Target, a STAS domain-containing protein from Microbispora: MRIQITSAEPALTVALGGDLDRAGVPEFRAFLSRTLAAHPPGPVRVDLSEVGFMDCAGSRSLLWADARVREWGGTATFARPSPPVLRLLRLLGLDRTLLLCGGDVATPTPVPTAVPTTGPAAAGREVRPGRD

Starting design, an 82-residue minibinder: SPKFSEEELRDILRRVFRENGLEDLAEIAGGNLAEQFADAESDEELYIRFKETAKMLGGDDPERPSFLASFKKAVRRERRRR

Predicted structure:
């Protein structure tokens, strides 16, 4: 896993790349903790666009990061999850817990709002905008 | 023969997550999966669906029991509580 950090207005951006898994989680947690300690409280954007793979440990680290940013006095957003990352977050229900944005996050399954049961693939299929 | 209710499935899935050291996910993921599994008509169907879910959870620790084994144990335990 590669960790990059950008400090810019309006938010601190922590960009992650590669694999966010059991091997990479300890480095992410240590990096975020040091970064928050070095900056005043405010919005934090965790950019996931370069994360190609994430496992259950990675998902838990995002939940942990959300709590840590909140305890620090800020608000975390999780930007641009790739299709495989978004698929895992949705499986775990974390798409309803974390503030997601960018990428395919705003592309819903064919949901009841526009297409009833006949439109959405039985229970609202549009879980893959091209790659789900 | 009886299907599990969504509430019973939620209890089963919370146990699976807790027993696998995933207490922080137990409420959120347990509830989310229970909703998805509520229309399963048999334990065999539950096992098939959960096997697919376990593959997606990924990141297997080679020294951990499989999620599927934990799930089957939890289902059998819930059946015996009656």
């Amino acid at each position: 896993m590669r960790i990059q950090i950008t400090s810019a207005e309006p938010a601190l951006t922590v960009a992650l790349g590669g694999d966010l898994d059991r091997a990479g989680v300890p480095e992410f947690r240590a990096f975020l903790s040091r970064t928050l300690a070095a900056h005043p409280p405010g919005p934090v954007r965790v950019d996931l666009s370069e994360v190609g793979f994430m496992d259950c440990a990675g998902s838990r680290s995002l939940l942990w990061a959300d709590a840590r940013v909140r305890e620090w006095g800020g608000t975390a957003t999780f930007a641009r999850p790739s299709p495989p990352v978004l698929r895992l977050l949705r499986l775990l229900g974390l798409d309803r817990t974390l503030l997601l944005c960018g990428g395919d996050v705003a592309t819903p399954t064919p949901v009841p709002t526009a297409v009833p049961t006949t439109g959405p693939a039985a229970a609202g299929r549009e879980v893959r905008p091209g790659r789900d | 023969s009886p299907k599990f209710s969504e509430e019973e499935l939620r209890d089963i899935l919370r146990r699976v997550f807790r027993e696998n050291g995933l207490e922080d996910l137990a409420e959120i993921a347990g509830g989310n999966l229970a909703e998805q599994f509520a229309d399963a008509e048999s334990d065999e169907e539950l096992y098939i669906r959960f096997k697919e879910t376990a593959k997606m959870l990924g990141g297997d620790d080679p020294e951990r029991p499989s999620f599927l084994a934990s799930f089957k144990k939890a289902v059998r335990r819930e059946r015996r509580r009656r």

The target site combines a leucine-rich patch (L63, L88, L91, L92, L94) with C56, G93 and several arginines (R22, R60, R87, R90, R96). The binder meets it with its second and third helices and the loop before helix 2. All structures and binding effects here are computed, not measured in a laboratory.

Substitutions are always in the binder. Each candidate is made from the reference, the best design so far, and compared with it.

## Candidate 1: N32D+G59E

Binder N32 hydrogen-bonds to target R96 and the backbone of R90 and L91, and rests against L92 and G93. Binder G59 grazes target D55. Which binds more tightly, this variant or the reference?

Prediction: The reference does. D32 forms a salt bridge with target R96 and a hydrogen bond to the G93 backbone, but loses the R90 and L91 bonds and sits near acidic D95. E59 finds no lasting partner. Repulsion and lost bonds may outweigh the gains, though either substitution could be responsible.

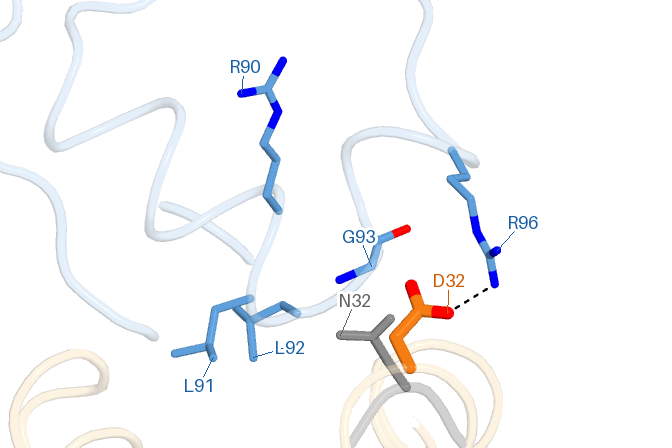
N32D beside target R90, L91, L92, G93 and R96, with the old side chain gray, the new one orange and target residues blue. Throughout, dashed lines are the polar contacts of just the one model drawn; the discussion ignores those that don't recur across predictions.

## Candidate 2: L22H+A29L+D61Y

Binder L22 lies against target C56 and R60, and A29 against L92; D61 has no regular partner. Do these substitutions favour binding or disfavour it?

Prediction: They strongly disfavour it. No reliable bound arrangement emerges. Leucine may be too large for the alanine's space, but the other changes could also contribute.

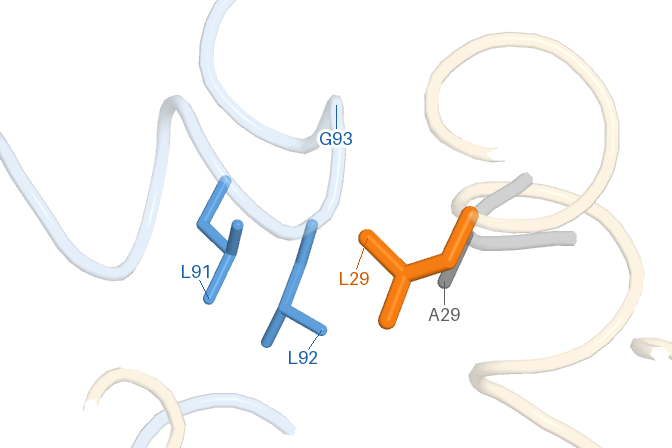
A29L overlaid on the earlier pose, with target L91, L92 and G93.

## Candidate 3: L33V

Binder L33, in helix 2, only brushes target L91. Would the binder bind better or worse after L33V?

Prediction: Worse, apparently. V33 settles against target L91, but binder I28 loses contact with target G93. Valine is shorter and less suited to helices, so it may disturb the seating of helix 2.

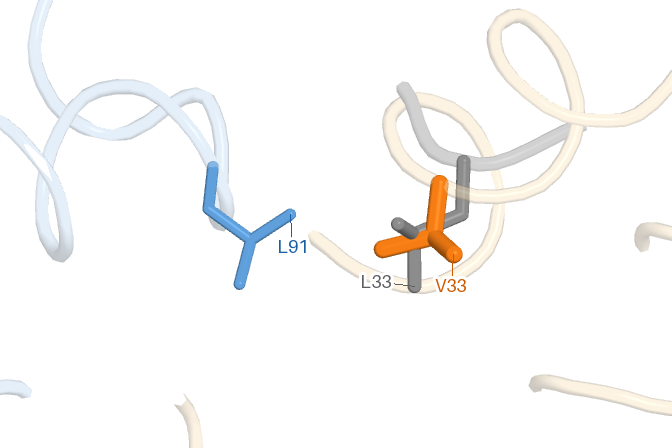
L33V beside target L91.

## Candidate 4: L22V+A29Y+G58M

Binder L22 touches target C56 and R60, A29 touches L92, and G58, in helix 3, skims D55. Is it true that these substitutions would leave binding unaffected?

Prediction: No, binding would drop sharply. The model cannot place the binder with confidence. Crowding at position 29 is again plausible, although position 22 also changes in both candidates.

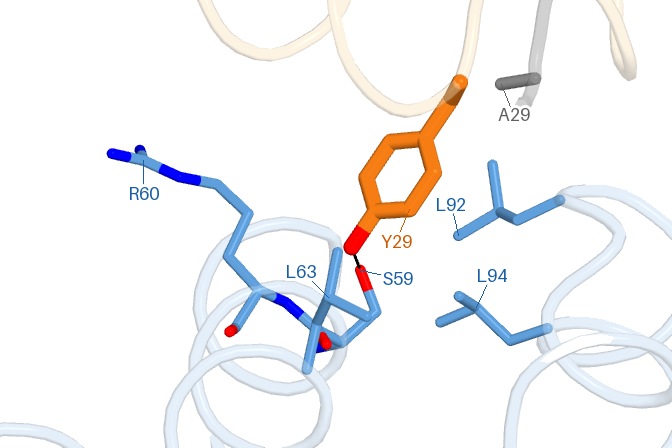
A29Y with target S59, R60, L63, L92 and L94.

## Candidate 5: D24Y+L33S+L57A

Binder D24 forms a salt bridge with target R60, and L33 brushes L91. Binder L57 rests on target L92 and shares a backbone hydrogen bond with C56. Does this set do anything to binding at all?

Prediction: Yes, it greatly weakens it. No dependable complex appears. Removing a charge pair and two leucines probably strips away too much, but their shares cannot be separated.

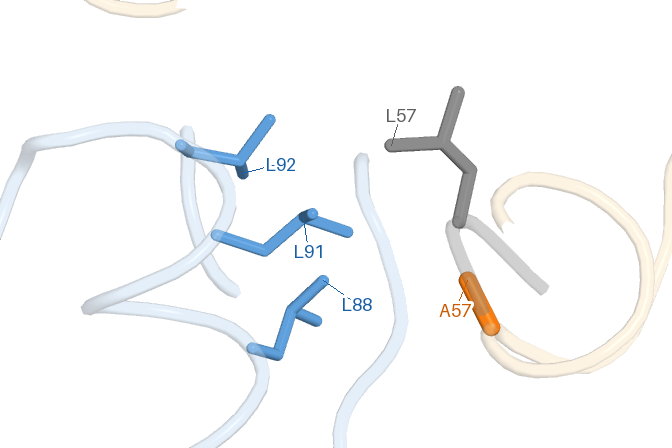
L57A overlaid on the earlier pose, with target L88, L91 and L92.

## Candidate 6: L33F

Binder L33 lies just within reach of target L91. Compare the L33F variant with the reference: which binds more tightly?

Prediction: The reference does. F33 and binder L57 both gain contact with target L91, so the contacts do not explain the decline. With valine also ranking lower, leucine's particular shape may matter.

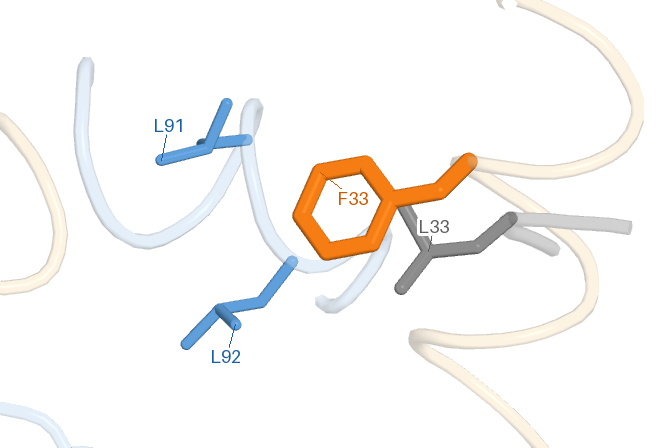
L33F beside target L91 and L92.

## Candidate 7: F17M+I28E+D61N

Binder F17, in helix 1, grazes target L92, while I28 nestles against L63, G93 and L94. Binder D61 has no regular partner. Does this combination favour binding or disfavour it?

Prediction: It heavily disfavours it. The binder's placement becomes uncertain. Burying a charged glutamate among target leucines is a likely cost, though I28E is not tested alone.

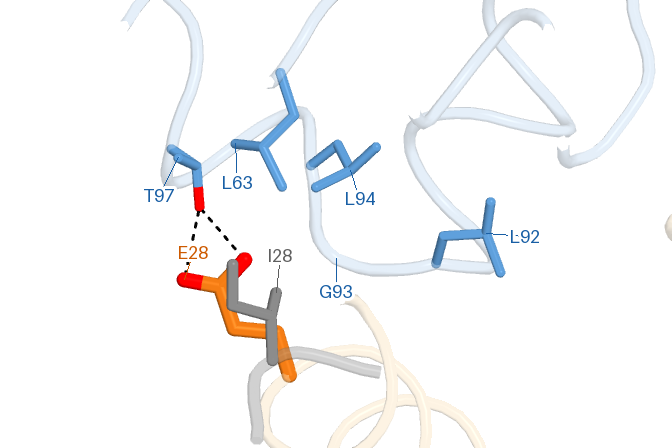
I28E with target L63, L92, G93, L94 and T97.

## Candidate 8: L22M

Binder L22, in the loop before helix 2, lies against target C56 and R60. Would the binder bind better or worse after L22M?

Prediction: Better. M22 touches the same residues, so the contacts offer no explanation. Its flexible, unbranched chain may fit more comfortably between the cysteine and the arginine's hydrocarbon stem. L22M is carried into the new reference.

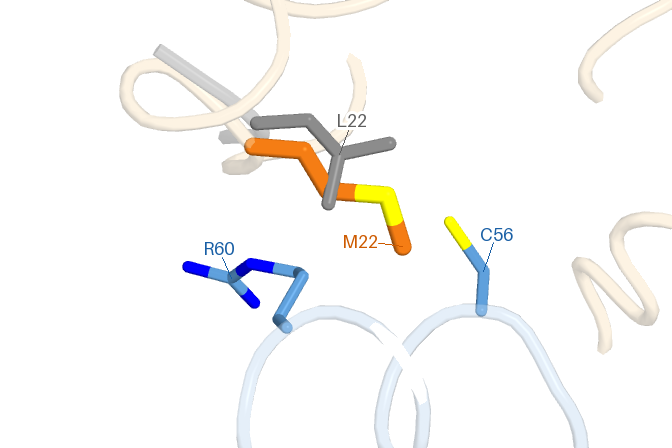
L22M beside target C56 and R60.

## Candidate 9: F17L+M56F

In this reference, binder F17 rests on target L92, and M56, in helix 3, on R87, L88 and L91. Is it true that this pair would leave binding unaffected?

Prediction: No, binding would drop. F56 keeps target L88 and L91 and gains a backbone hydrogen bond with C56, but loses R87. Binder L17 and L57 both lack contact with target L92, and D61 leaves R22. Poorer coverage of L92 may be the cost.

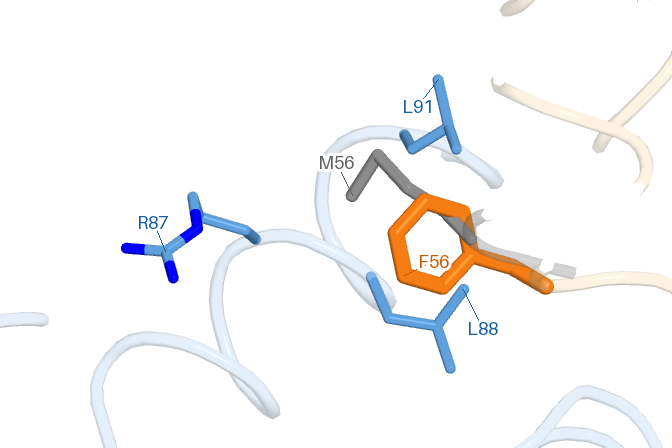
M56F with target R87, L88 and L91.

## Candidate 10: L33N

Binder L33 now sits against target L91. Does L33N do anything to binding at all?

Prediction: Yes, it weakens it severely. This substitution alone leaves no trustworthy bound structure. Polar asparagine presumably suits the greasy surroundings poorly, and may destabilise the helix too.

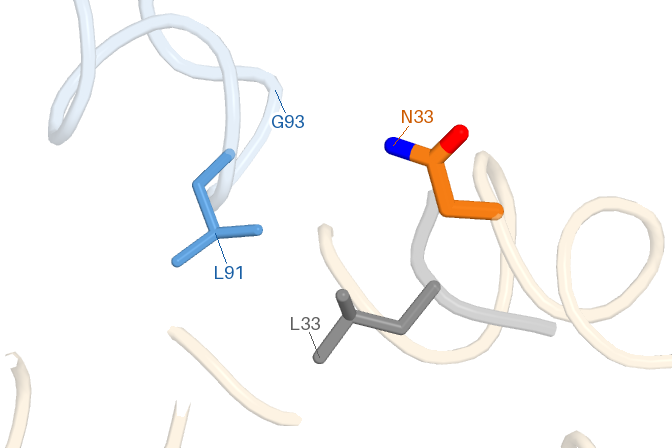
L33N overlaid on the earlier pose, with target L91 and G93.

## Candidate 11: F17T+Q36E

Binder F17 contacts target L92, and Q36, in helix 2, lightly touches R90 and L91. Which binds more tightly, this variant or the reference?

Prediction: The reference, by a wide margin. The variant has no convincing docked position. Threonine may leave a cavity where the ring was, or glutamate may sit badly beside target L91.

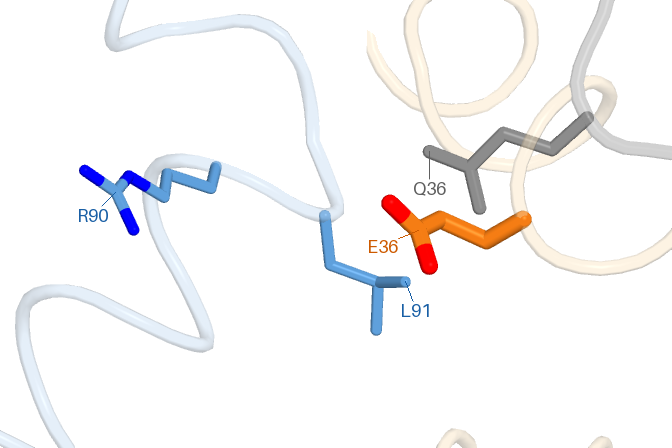
Q36E beside target R90 and L91.

## Candidate 12: G31R+G58F

Neither binder G31, in helix 2, nor G58, in helix 3, holds a lasting contact with the target. Does this pair favour binding or disfavour it?

Prediction: It favours it. R31 has no target partner and F58 only skims target C56. Binder F17 loses target L92, M22 loses C56 and D61 loses R22, so contacts do not account for the gain. Replacing flexible glycines may steady the helices. Both substitutions join the reference.

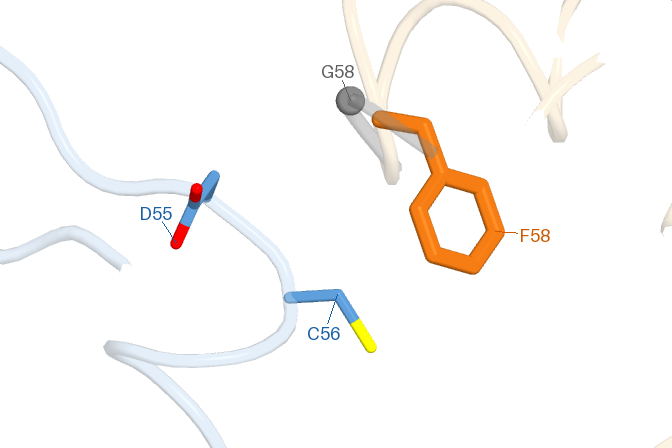
G58F beside target D55 and C56.

## Candidate 13: L25F+R31F+E35Q

Along helix 2, binder L25 lies against target R60 and L94, R31 has no partner, and E35 forms a salt bridge with target R96. Would the binder bind better or worse after these substitutions?

Prediction: Worse. F25 additionally reaches target C56, L63 and L92, and M22 regains C56. However, binder M22 and D24 no longer lie against R60, and I28 leaves L63. Neither F31 nor Q35 engages the target. The ring may displace its neighbours, and the lost salt bridge may also count.

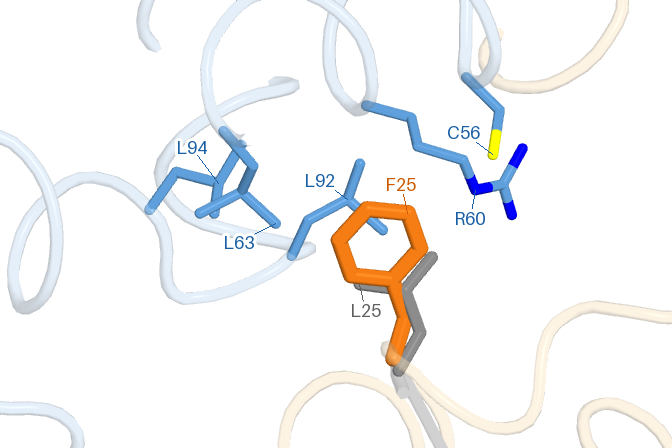
L25F with target C56, R60, L63, L92 and L94, the old binder overlaid on the new pose.

## Candidate 14: N32A+I48R+P62D

Binder N32 hydrogen-bonds to the backbone of target R90 and L91 and touches L92 and G93. Binder I48, in helix 3, has no target partner, and loop residue P62 grazes target R22. Is it true that this set would leave binding unaffected?

Prediction: No, binding would rise. The binder shifts position, with A32 only brushing target L91, L92 and G93, and neither R48 nor D62 making a lasting contact. Small, helix-friendly alanine may allow better seating, but no substitution can be credited alone. All three enter the reference.

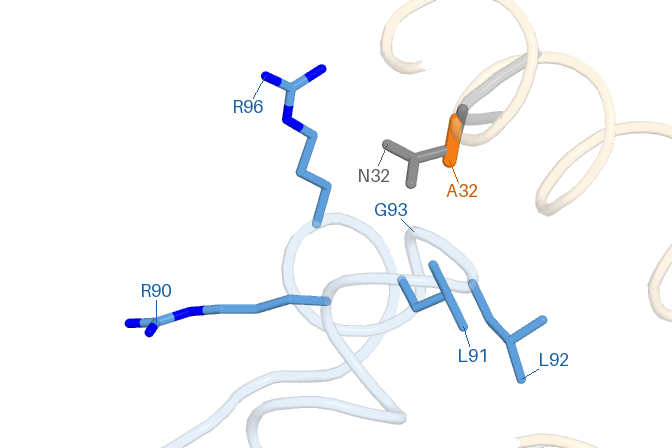
N32A with target R90, L91, L92, G93 and R96.

## Candidate 15: D24E+A32E+F58L

Binder D24 lies against target R60 and forms a salt bridge with it. Binder A32 brushes target L91, L92 and G93, and F58 now rests on C56. Does this set do anything to binding at all?

Prediction: Yes, it weakens it greatly. E24 keeps only the salt bridge, and L58 just skims target C56. E32 presses on target L92 and G93 and pairs with R96, but the binder moves, separating M22 from target R60 and E63 from R22. As with D32, an acid here may cost more than its salt bridge returns, though neither is tested alone.

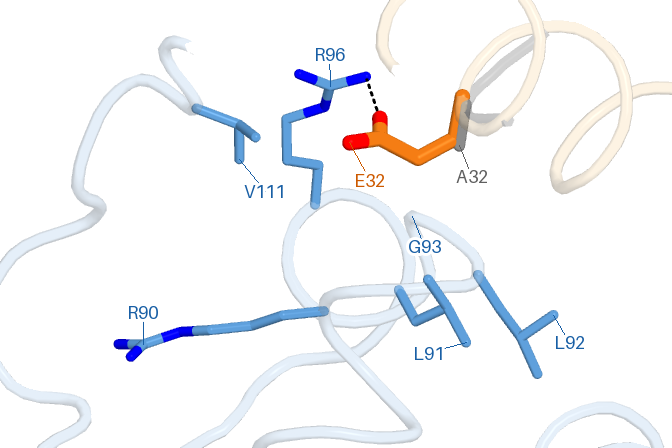
A32E with target R90, L91, L92, G93 and R96, the old binder overlaid on the new pose.

## Candidate 16: A29K+E63Q

Binder A29 sits against target L92, and E63, in helix 4, forms a salt bridge with target R22. Which binds more tightly, this variant or the reference?

Prediction: The reference, by far. No credible complex is found for the variant. A long, charged lysine probably fits the leucine patch badly, and glutamine gives up the charge pair.

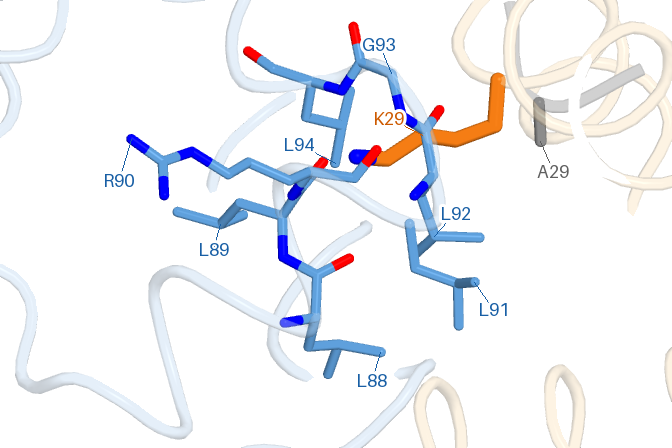
A29K overlaid on the earlier pose, with target L88, L89, R90, L91, L92, G93 and L94.

## What the target wants

The best design is candidate 14, carrying L22M+G31R+N32A+I48R+G58F+P62D. It is predicted to bind far better than the start, with a confidently modelled interface.

Final sequence: SPKFSEEELRDILRRVFRENGMEDLAEIAGRALAEQFADAESDEELYRRFKETAKMLFGDDDERPSFLASFKKAVRRERRRR

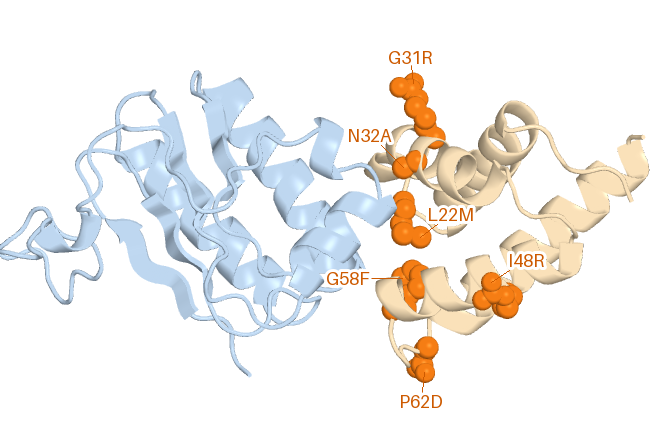
The final complex, with the target pale blue, the binder pale orange and side chains that differ from the start as orange spheres.

The predictions favour a closely fitted hydrophobic centre. Binder L25 and I28 cover target L94, A29 and L57 meet L92, and L33, T53 and M56 surround L91. Single substitutions support leucine at 33 over valine, phenylalanine or asparagine, and methionine over leucine at 22, beside target R60. Evidence from combinations points to alanine at 29 and 32, keeping F17, and replacing glycines 31 and 58, with F58 against target C56.

Around the rim, the favoured design sets acids against target arginines: D24 with R60, E35 with R96, and D61 and E63 with R22. Hydrogen bonds link the binder's G21 backbone to target R60, Q36 to the L91 backbone, and the L57 backbone to that of C56.

The predictions argue against polar side chains at 33 and, less directly, against bulk at 29, acids at 28 or 32, and aromatic rings at 25 or 56. Extra contacts alone do not ensure better predicted binding, particularly when neighbouring residues lose theirs.